# Recognition of phage tail tube protein FII by a helical minibinder

A protein surface that mixes exposed hydrocarbon with charged groups asks its partner to cover the one without stranding the other. Such a site, built from strands and adjoining loops, was presented by tail tube protein FII from Bacillota. All structures and binding effects described here were predicted by computer, not measured in a laboratory.

Target sequence: MPKLGNKVVNYSIYARENNTPVKIDDTTSVQLPSIEMLTDTIKGAGIMGEIDYPTFFQPGSMSLEINIRVSGEKLGLLASAQSIEVRWITDVFDTNDIKVGVDSHKAFMKCTPKKLEEGKLEPGSPQDGSFEYEVFTYKRITNGKEILNIDKFNNIFAINGKNVMQDVQAFL

Starting binder sequence: SSPFAFLSDESKMIKAGQIKRIRYLARKAKQSGGEKAREYIQDAINIATDIVESIIFEYELSQ

Computed backbone of the complex, before any changes:
Amino acid sequence: MPKLGNKVVNYSIYARENNTPVKIDDTTSVQLPSIEMLTDTIKGAGIMGEIDYPTFFQPGSMSLEINIRVSGEKLGLLASAQSIEVRWITDVFDTNDIKVGVDSHKAFMKCTPKKLEEGKLEPGSPQDGSFEYEVFTYKRITNGKEILNIDKFNNIFAINGKNVMQDVQAFL
Amino acid sequence: SSPFAFLSDESKMIKAGQIKRIRYLARKAKQSGGEKAREYIQDAINIATDIVESIIFEYELSQ
Repeated sequence: MPKLGNKVVNYSIYARENNTPVKIDDTTSVQLPSIEMLTDTIKGAGIMGEIDYPTFFQPGSMSLEINIRVSGEKLGLLASAQSIEVRWITDVFDTNDIKVGVDSHKAFMKCTPKKLEEGKLEPGSPQDGSFEYEVFTYKRITNGKEILNIDKFNNIFAINGKNVMQDVQAFL
Repeated sequence: SSPFAFLSDESKMIKAGQIKRIRYLARKAKQSGGEKAREYIQDAINIATDIVESIIFEYELSQ
């Protein structure tokens, strides 16, 4: 099977203040949320061992991590950000390793600050701050198509535009 | 200067790559029939919409 060389070419990250985007410069990395479904452990008569059974597409805690060399005057933005967007590009190759363009990806998150680490003060070294956010909503768009839309407040878990939580919303 | 002076050279290169992707999808659509061709065409349209959104976003950033 030919290998597809889909690599992250570049990314950019923004916070919105009063619906105005502000770029967060000098980040060293961004860790997108891990999406893990909550499970129920099933034990009882007639069942050997334990079964972790996912329920109703209910994702657990989702965290975003932003690593930055020096926060500087951006600390106020980082400490108060509640709307964060990440935009990135990957290369796309065909089955003959010929580049056929790029994929454009966007992640939109509503969140609240969870951990603020300004980093270490050591002459000659970057400060290496780390900022974590609890993520309540996660919308992923690739090439203009919605791939994933999770909204823990409105019980939305949409995959390729189809909300698999729709029956649950009708009973809430 | 061009009317798109607010786009960086990097942004223009990214959009050129997205247009290359659209051209690839157009070729796949011509090589396919029926529902598969329609899927390729829809994917190309989605990329074009994404390019427009990105231009609007970058204009907003430049203000």

The 63-residue binder laid its first helix against the target's Asn10, Ile89 and Lys99–Asp103 stretch, while its second ran from Asn143 past Lys106 and Arg87 to Tyr14 and Pro21. Each candidate carried one mutation and was compared with the baseline, the best design up to that point.

## D50Y

Binder Asp50, in the second helix, hydrogen-bonded to the target's Ser104, formed a salt bridge with Lys106 and rested against Asn143 and Gly144. With tyrosine there, computed binding went down sharply. No reliable pose emerged, perhaps because a bulky neutral ring suited this polar spot poorly.

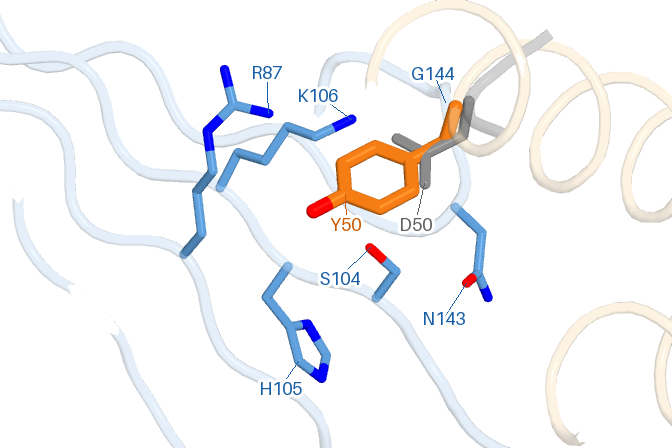
D50Y on the baseline pose, with the old side chain gray, the new one orange and target residues, including Ser104 and Lys106, blue. In every panel, a dashed line is a polar contact in that particular model; the text goes by what most predictions agree on, which may be fewer bonds.

## D50E

Glutamate lengthened the same residue while keeping the charge that paired with target Lys106. The predicted loss was large, and the binder's placement became uncertain. Charge alone was evidently insufficient; the carboxylate's reach probably mattered too.

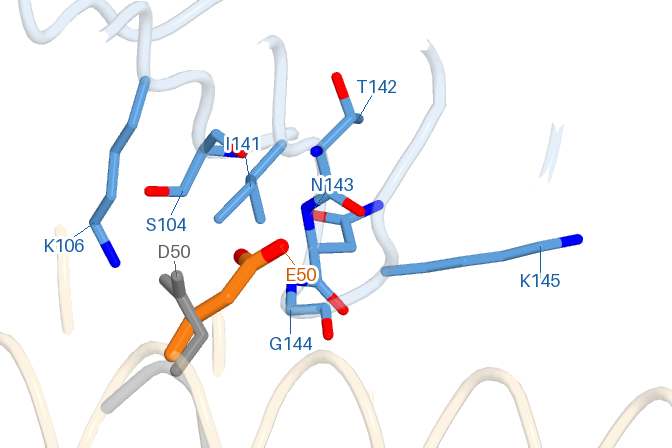
D50E on the baseline pose, near target Ser104, Lys106 and Asn143.

## E53Y

One turn along, binder Glu53 formed salt bridges with the target's Arg87 and Lys106. Tyrosine was predicted to diminish binding greatly. The complex had no dependable geometry, plausibly because these positive groups had lost a counterion.

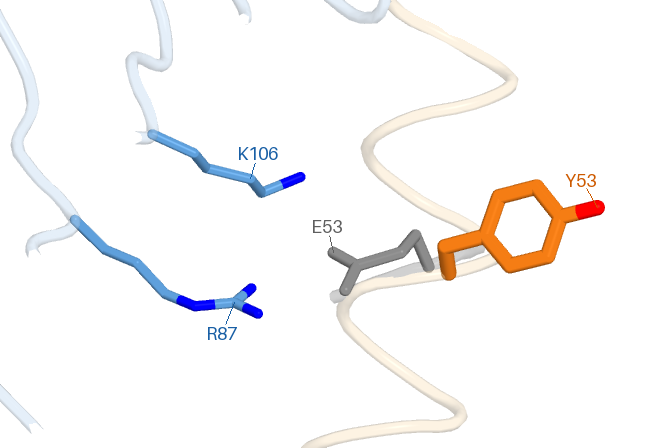
E53Y on the baseline pose, beside target Arg87 and Lys106.

## N46D

Binder Asn46 lay against Gly144 in a target loop. When its amide became a carboxylate, the modelled interface deteriorated severely. No convincing arrangement remained. A charge may have been costly so close to the loop's backbone.

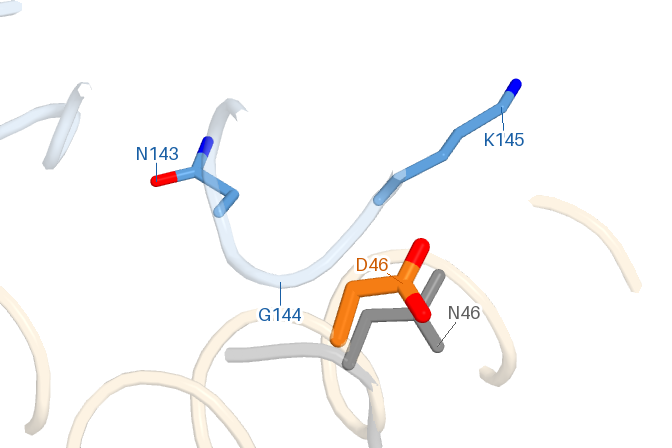
N46D on the baseline pose, beside target Asn143, Gly144 and Lys145.

## N46Q

Glutamine kept the amide that lay by target Gly144 but extended it by one carbon. Computed binding fell steeply, leaving the pose unresolved. Together with the aspartate result, this suggested a need for a side chain both short and neutral.

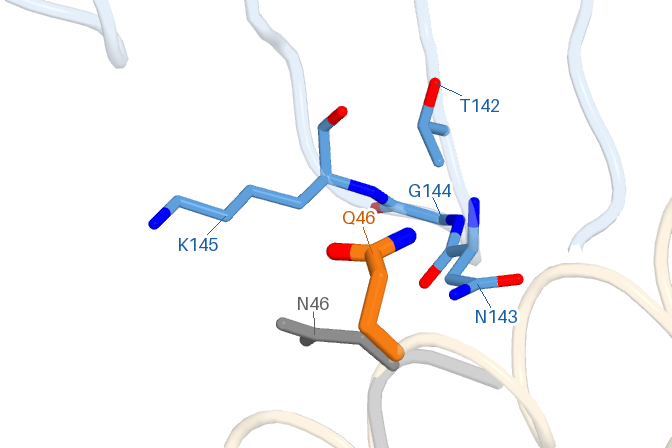
N46Q on the baseline pose, along the target's Thr142–Lys145 segment.

## E60V

Late in the second helix, binder Glu60 paired with target Arg16 and touched Pro21. Valine brought a large predicted loss. No trustworthy pose was available to explain it, although valine's branching near the backbone tends to destabilize helices.

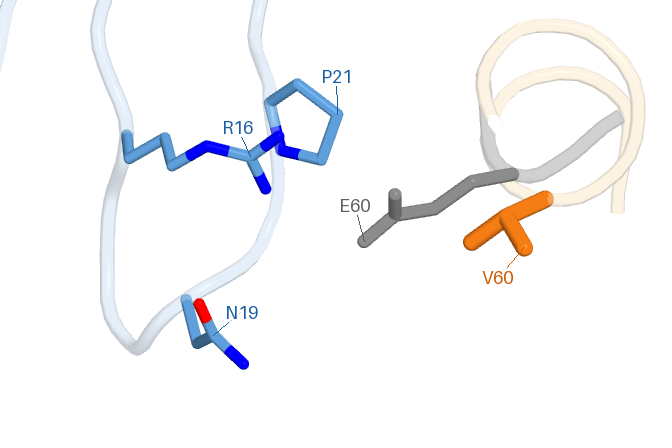
E60V on the baseline pose, near target Arg16, Asn19 and Pro21.

## F57L

The ring of binder Phe57 nestled against the target's Tyr14, Pro21 and Arg87. With leucine, the modelled interaction got weaker. The same neighbors stayed in touch, and binder Arg21 now reached target Val92, but leucine presumably covered the patch less well than a flat ring.

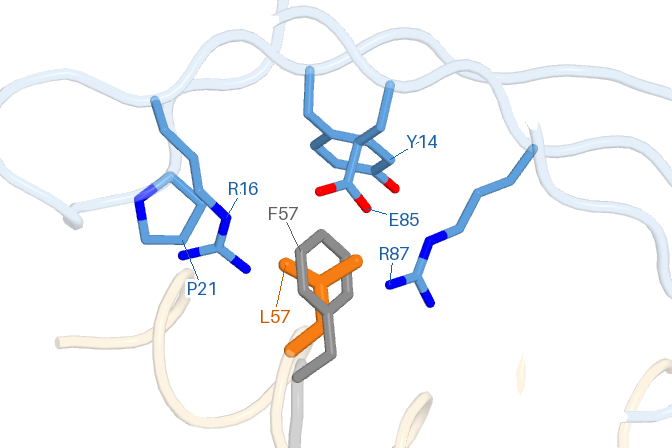
F57L among target Tyr14, Pro21 and Arg87.

## D50N

Asparagine preserved the shape of binder Asp50, the partner of target Ser104 and Lys106, but removed its charge. Computed binding dropped heavily, and no credible pose was found. Across the replacements at this position, the site appeared to require aspartate's length and charge together.

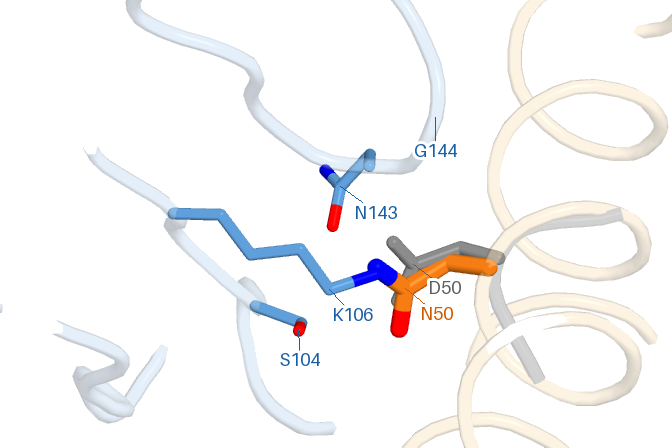
D50N on the baseline pose, near target Ser104, Lys106, Asn143 and Gly144.

## R21H

In the first helix, binder Arg21 made a backbone hydrogen bond with target Val100 and a salt bridge with Asp103. Histidine was predicted to boost binding, and this candidate became the baseline.

His21 gave up the salt bridge but kept the backbone bond, leaned on Val100 and hydrogen-bonded to the backbone of Val102. Binder Tyr24 also gained packing and a hydrogen bond with target Asp94, and binder Arg27 paired with target Asp97. A compact polar ring probably fitted this strand better than a long, flexible cation.

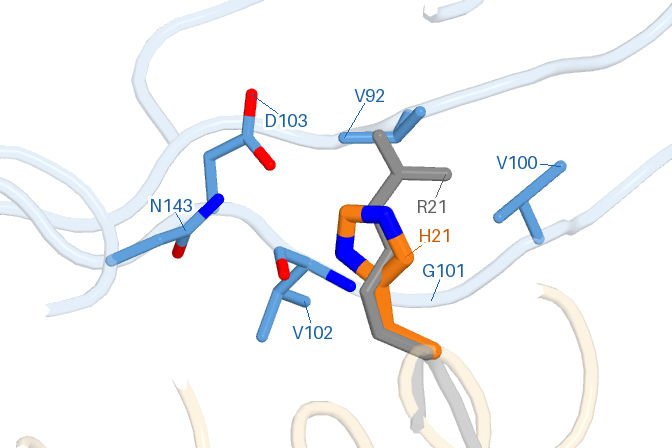
R21H beside target Val92 and the Val100–Asp103 stretch.

## G17L

Binder Gly17, a turn earlier, met target Val102 through a backbone hydrogen bond. On substitution with leucine, computed binding went up, and the mutation was carried forward alongside R21H.

Leu17 packed against Val102 in place of that bond. The binder's Tyr24 hydrogen bond and Arg27 salt bridge disappeared, so neither seemed essential. Burial of the valine likely paid for the exchange, perhaps helped by leucine's greater preference for helices.

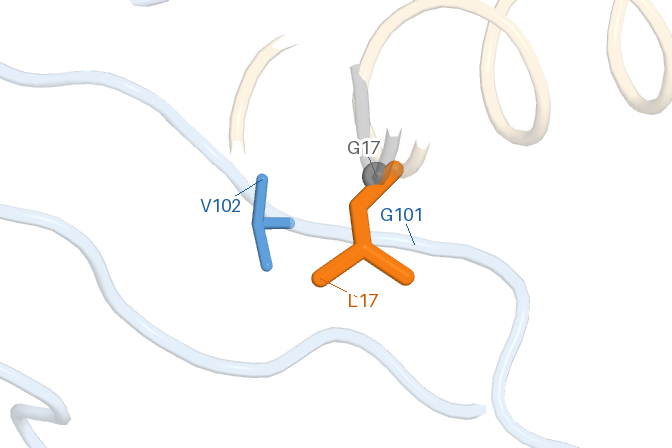
G17L beside target Gly101 and Val102.

## K28S

Binder Lys28, further along the first helix, had no persistent partner on the target. Shortening it to serine left computed binding essentially unchanged, and the baseline was kept. Serine made no lasting contact either, consistent with a position outside the interface.

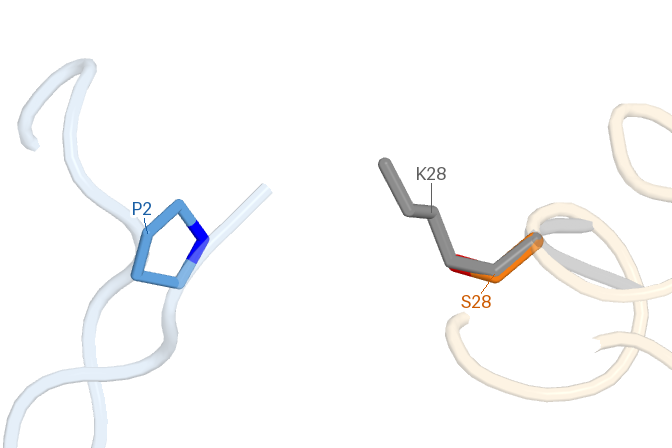
K28S with target Pro2.

## F57W

In the current baseline, binder Phe57 touched target Glu85 as well as Tyr14, Pro21 and Arg87. Enlarging it to tryptophan produced a predicted loss. The indole retained Tyr14 and Arg87 but lost Pro21 and Glu85, suggesting that it could not sit as the smaller ring had.

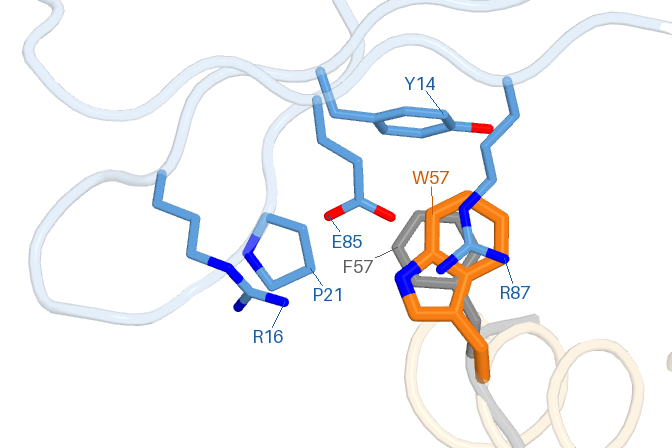
F57W among target Tyr14, Pro21, Glu85 and Arg87.

## F57Y

Tyrosine added only a hydroxyl to the ring lying against target Tyr14, Pro21, Glu85 and Arg87. The modelled interface deteriorated. Yet all that packing survived, Tyr57 hydrogen-bonded to Glu85, and binder His21 touched target Lys3. The contacts did not explain the decline; stripping water from the hydroxyl may have cost more than its bond returned.

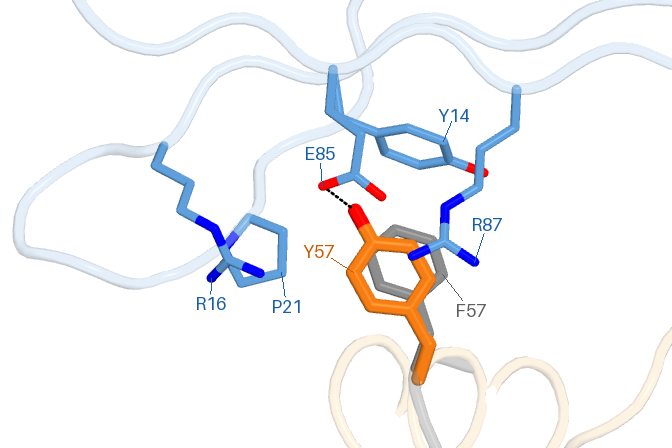
F57Y among target Tyr14, Pro21, Glu85 and Arg87.

## E60K

Lysine reversed the charge of binder Glu60, which paired with target Arg16 and touched Pro21. The modelled interaction held roughly steady, and the mutation was not adopted. Lys60 had no stable partner, while binder Tyr24 regained its hydrogen bond to target Asp94. The salt bridge thus looked dispensable. Valine's effect, on an earlier baseline, more likely reflected its shape or hydrophobicity.

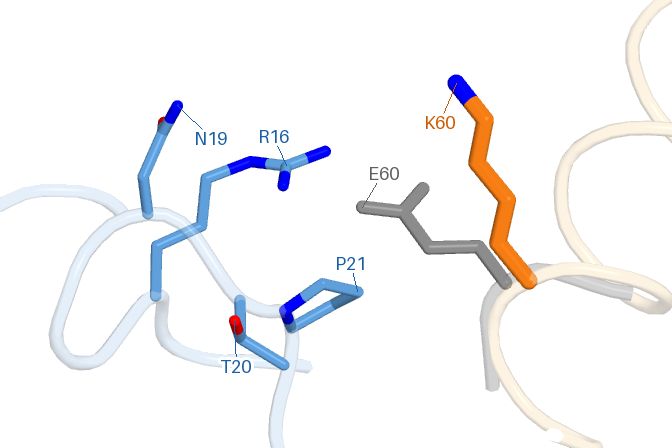
E60K near target Arg16, Asn19 and Pro21.

## I47M

Binder Ile47, in the second helix, packed against target Asn143 and shared a backbone hydrogen bond with it. With methionine, computed binding went down.

Those contacts persisted, and binder Asp50 gained packing and a hydrogen bond at target Gly144. However, binder Lys20 lost its packing against target Val100, and His21 its backbone bond there. The unbranched side chain may have shifted the binder at the first helix's expense.

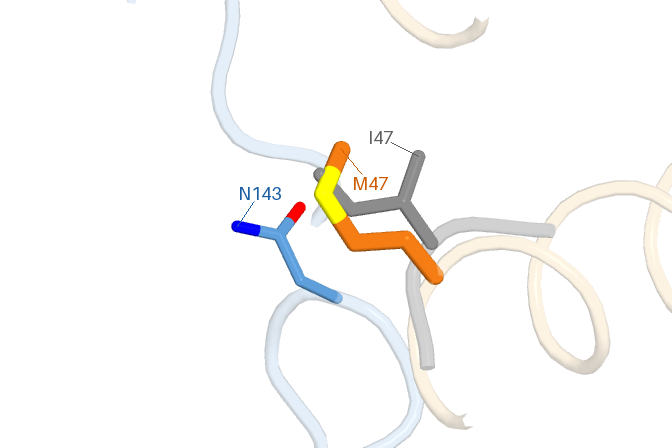
I47M beside target Asn143.

## L17K

Lysine placed a charge where binder Leu17 covered target Val102. The modelled interaction got much weaker. Lys17 still touched Val102, but packing was lost between binder Lys20 and target Val100, and between binder Phe57 and target Glu85. A cation beside this nonpolar surface probably unsettled the wider fit.

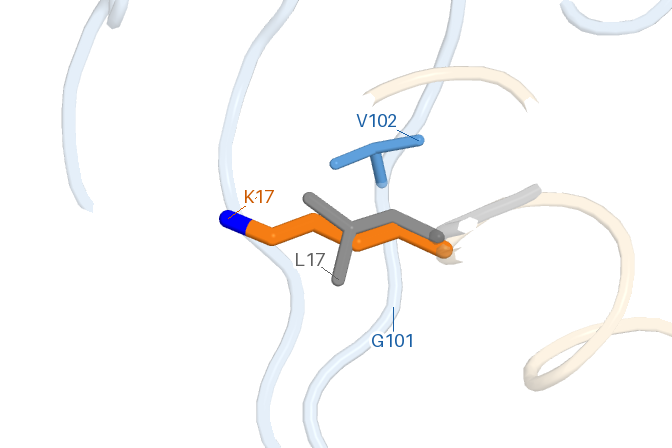
L17K beside target Gly101 and Val102.

## L17F

Phenylalanine offered target Val102 a larger hydrophobic partner than binder Leu17. It was predicted to diminish binding. The ring reached target Lys99 and Gly101 as well as Val102, so broader contact was no advantage here; leucine's shape probably matched the strand better.

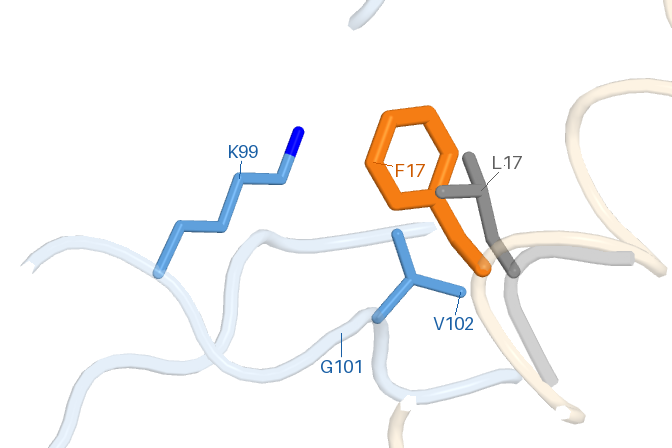
L17F beside target Lys99, Gly101 and Val102.

## What the site favored

The best design combined R21H and G17L, with a confidently modelled interface and a large predicted gain over the start.

Final binder sequence: SSPFAFLSDESKMIKALQIKHIRYLARKAKQSGGEKAREYIQDAINIATDIVESIIFEYELSQ

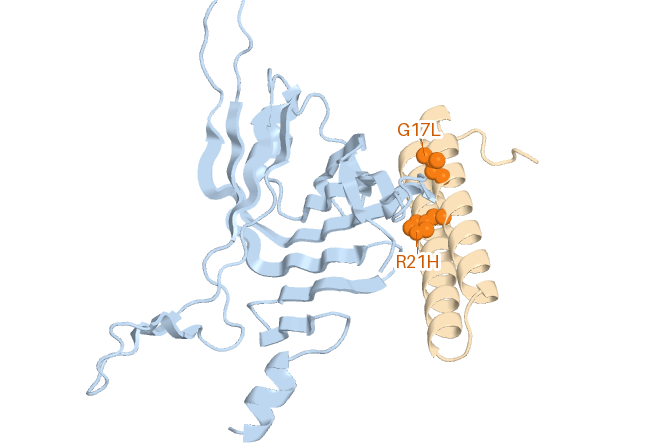
The final complex, with the target pale blue, the binder pale orange and the mutated side chains as orange spheres.

Along the first helix, the predictions favored a medium-sized aliphatic residue at binder position 17 against target Val102, and histidine at 21 against Val100 and the neighboring backbone. In the final model, His21 also reached target Val92 and Lys3. Binder Glu10, Ile14, Lys20 and Tyr24 made supporting contacts but were never varied, nor was Leu61 in the second helix.

Along that second helix, the predictions favored keeping a precise polar set: the short, neutral Asn46 by target Gly144, Asp50 at Ser104 and Lys106, and Glu53 at Arg87 and Lys106. Branched Ile47 was preferred over methionine beside target Asn143, and phenylalanine at 57 suited the Tyr14–Pro21 patch better than leucine, tryptophan or tyrosine.

Binder position 28 tolerated serine, and position 60 tolerated lysine. The changes to avoid, on these predictions, were altered length or charge at 46 and 50, tyrosine at 53, valine at 60, and lysine or an oversized ring at 17.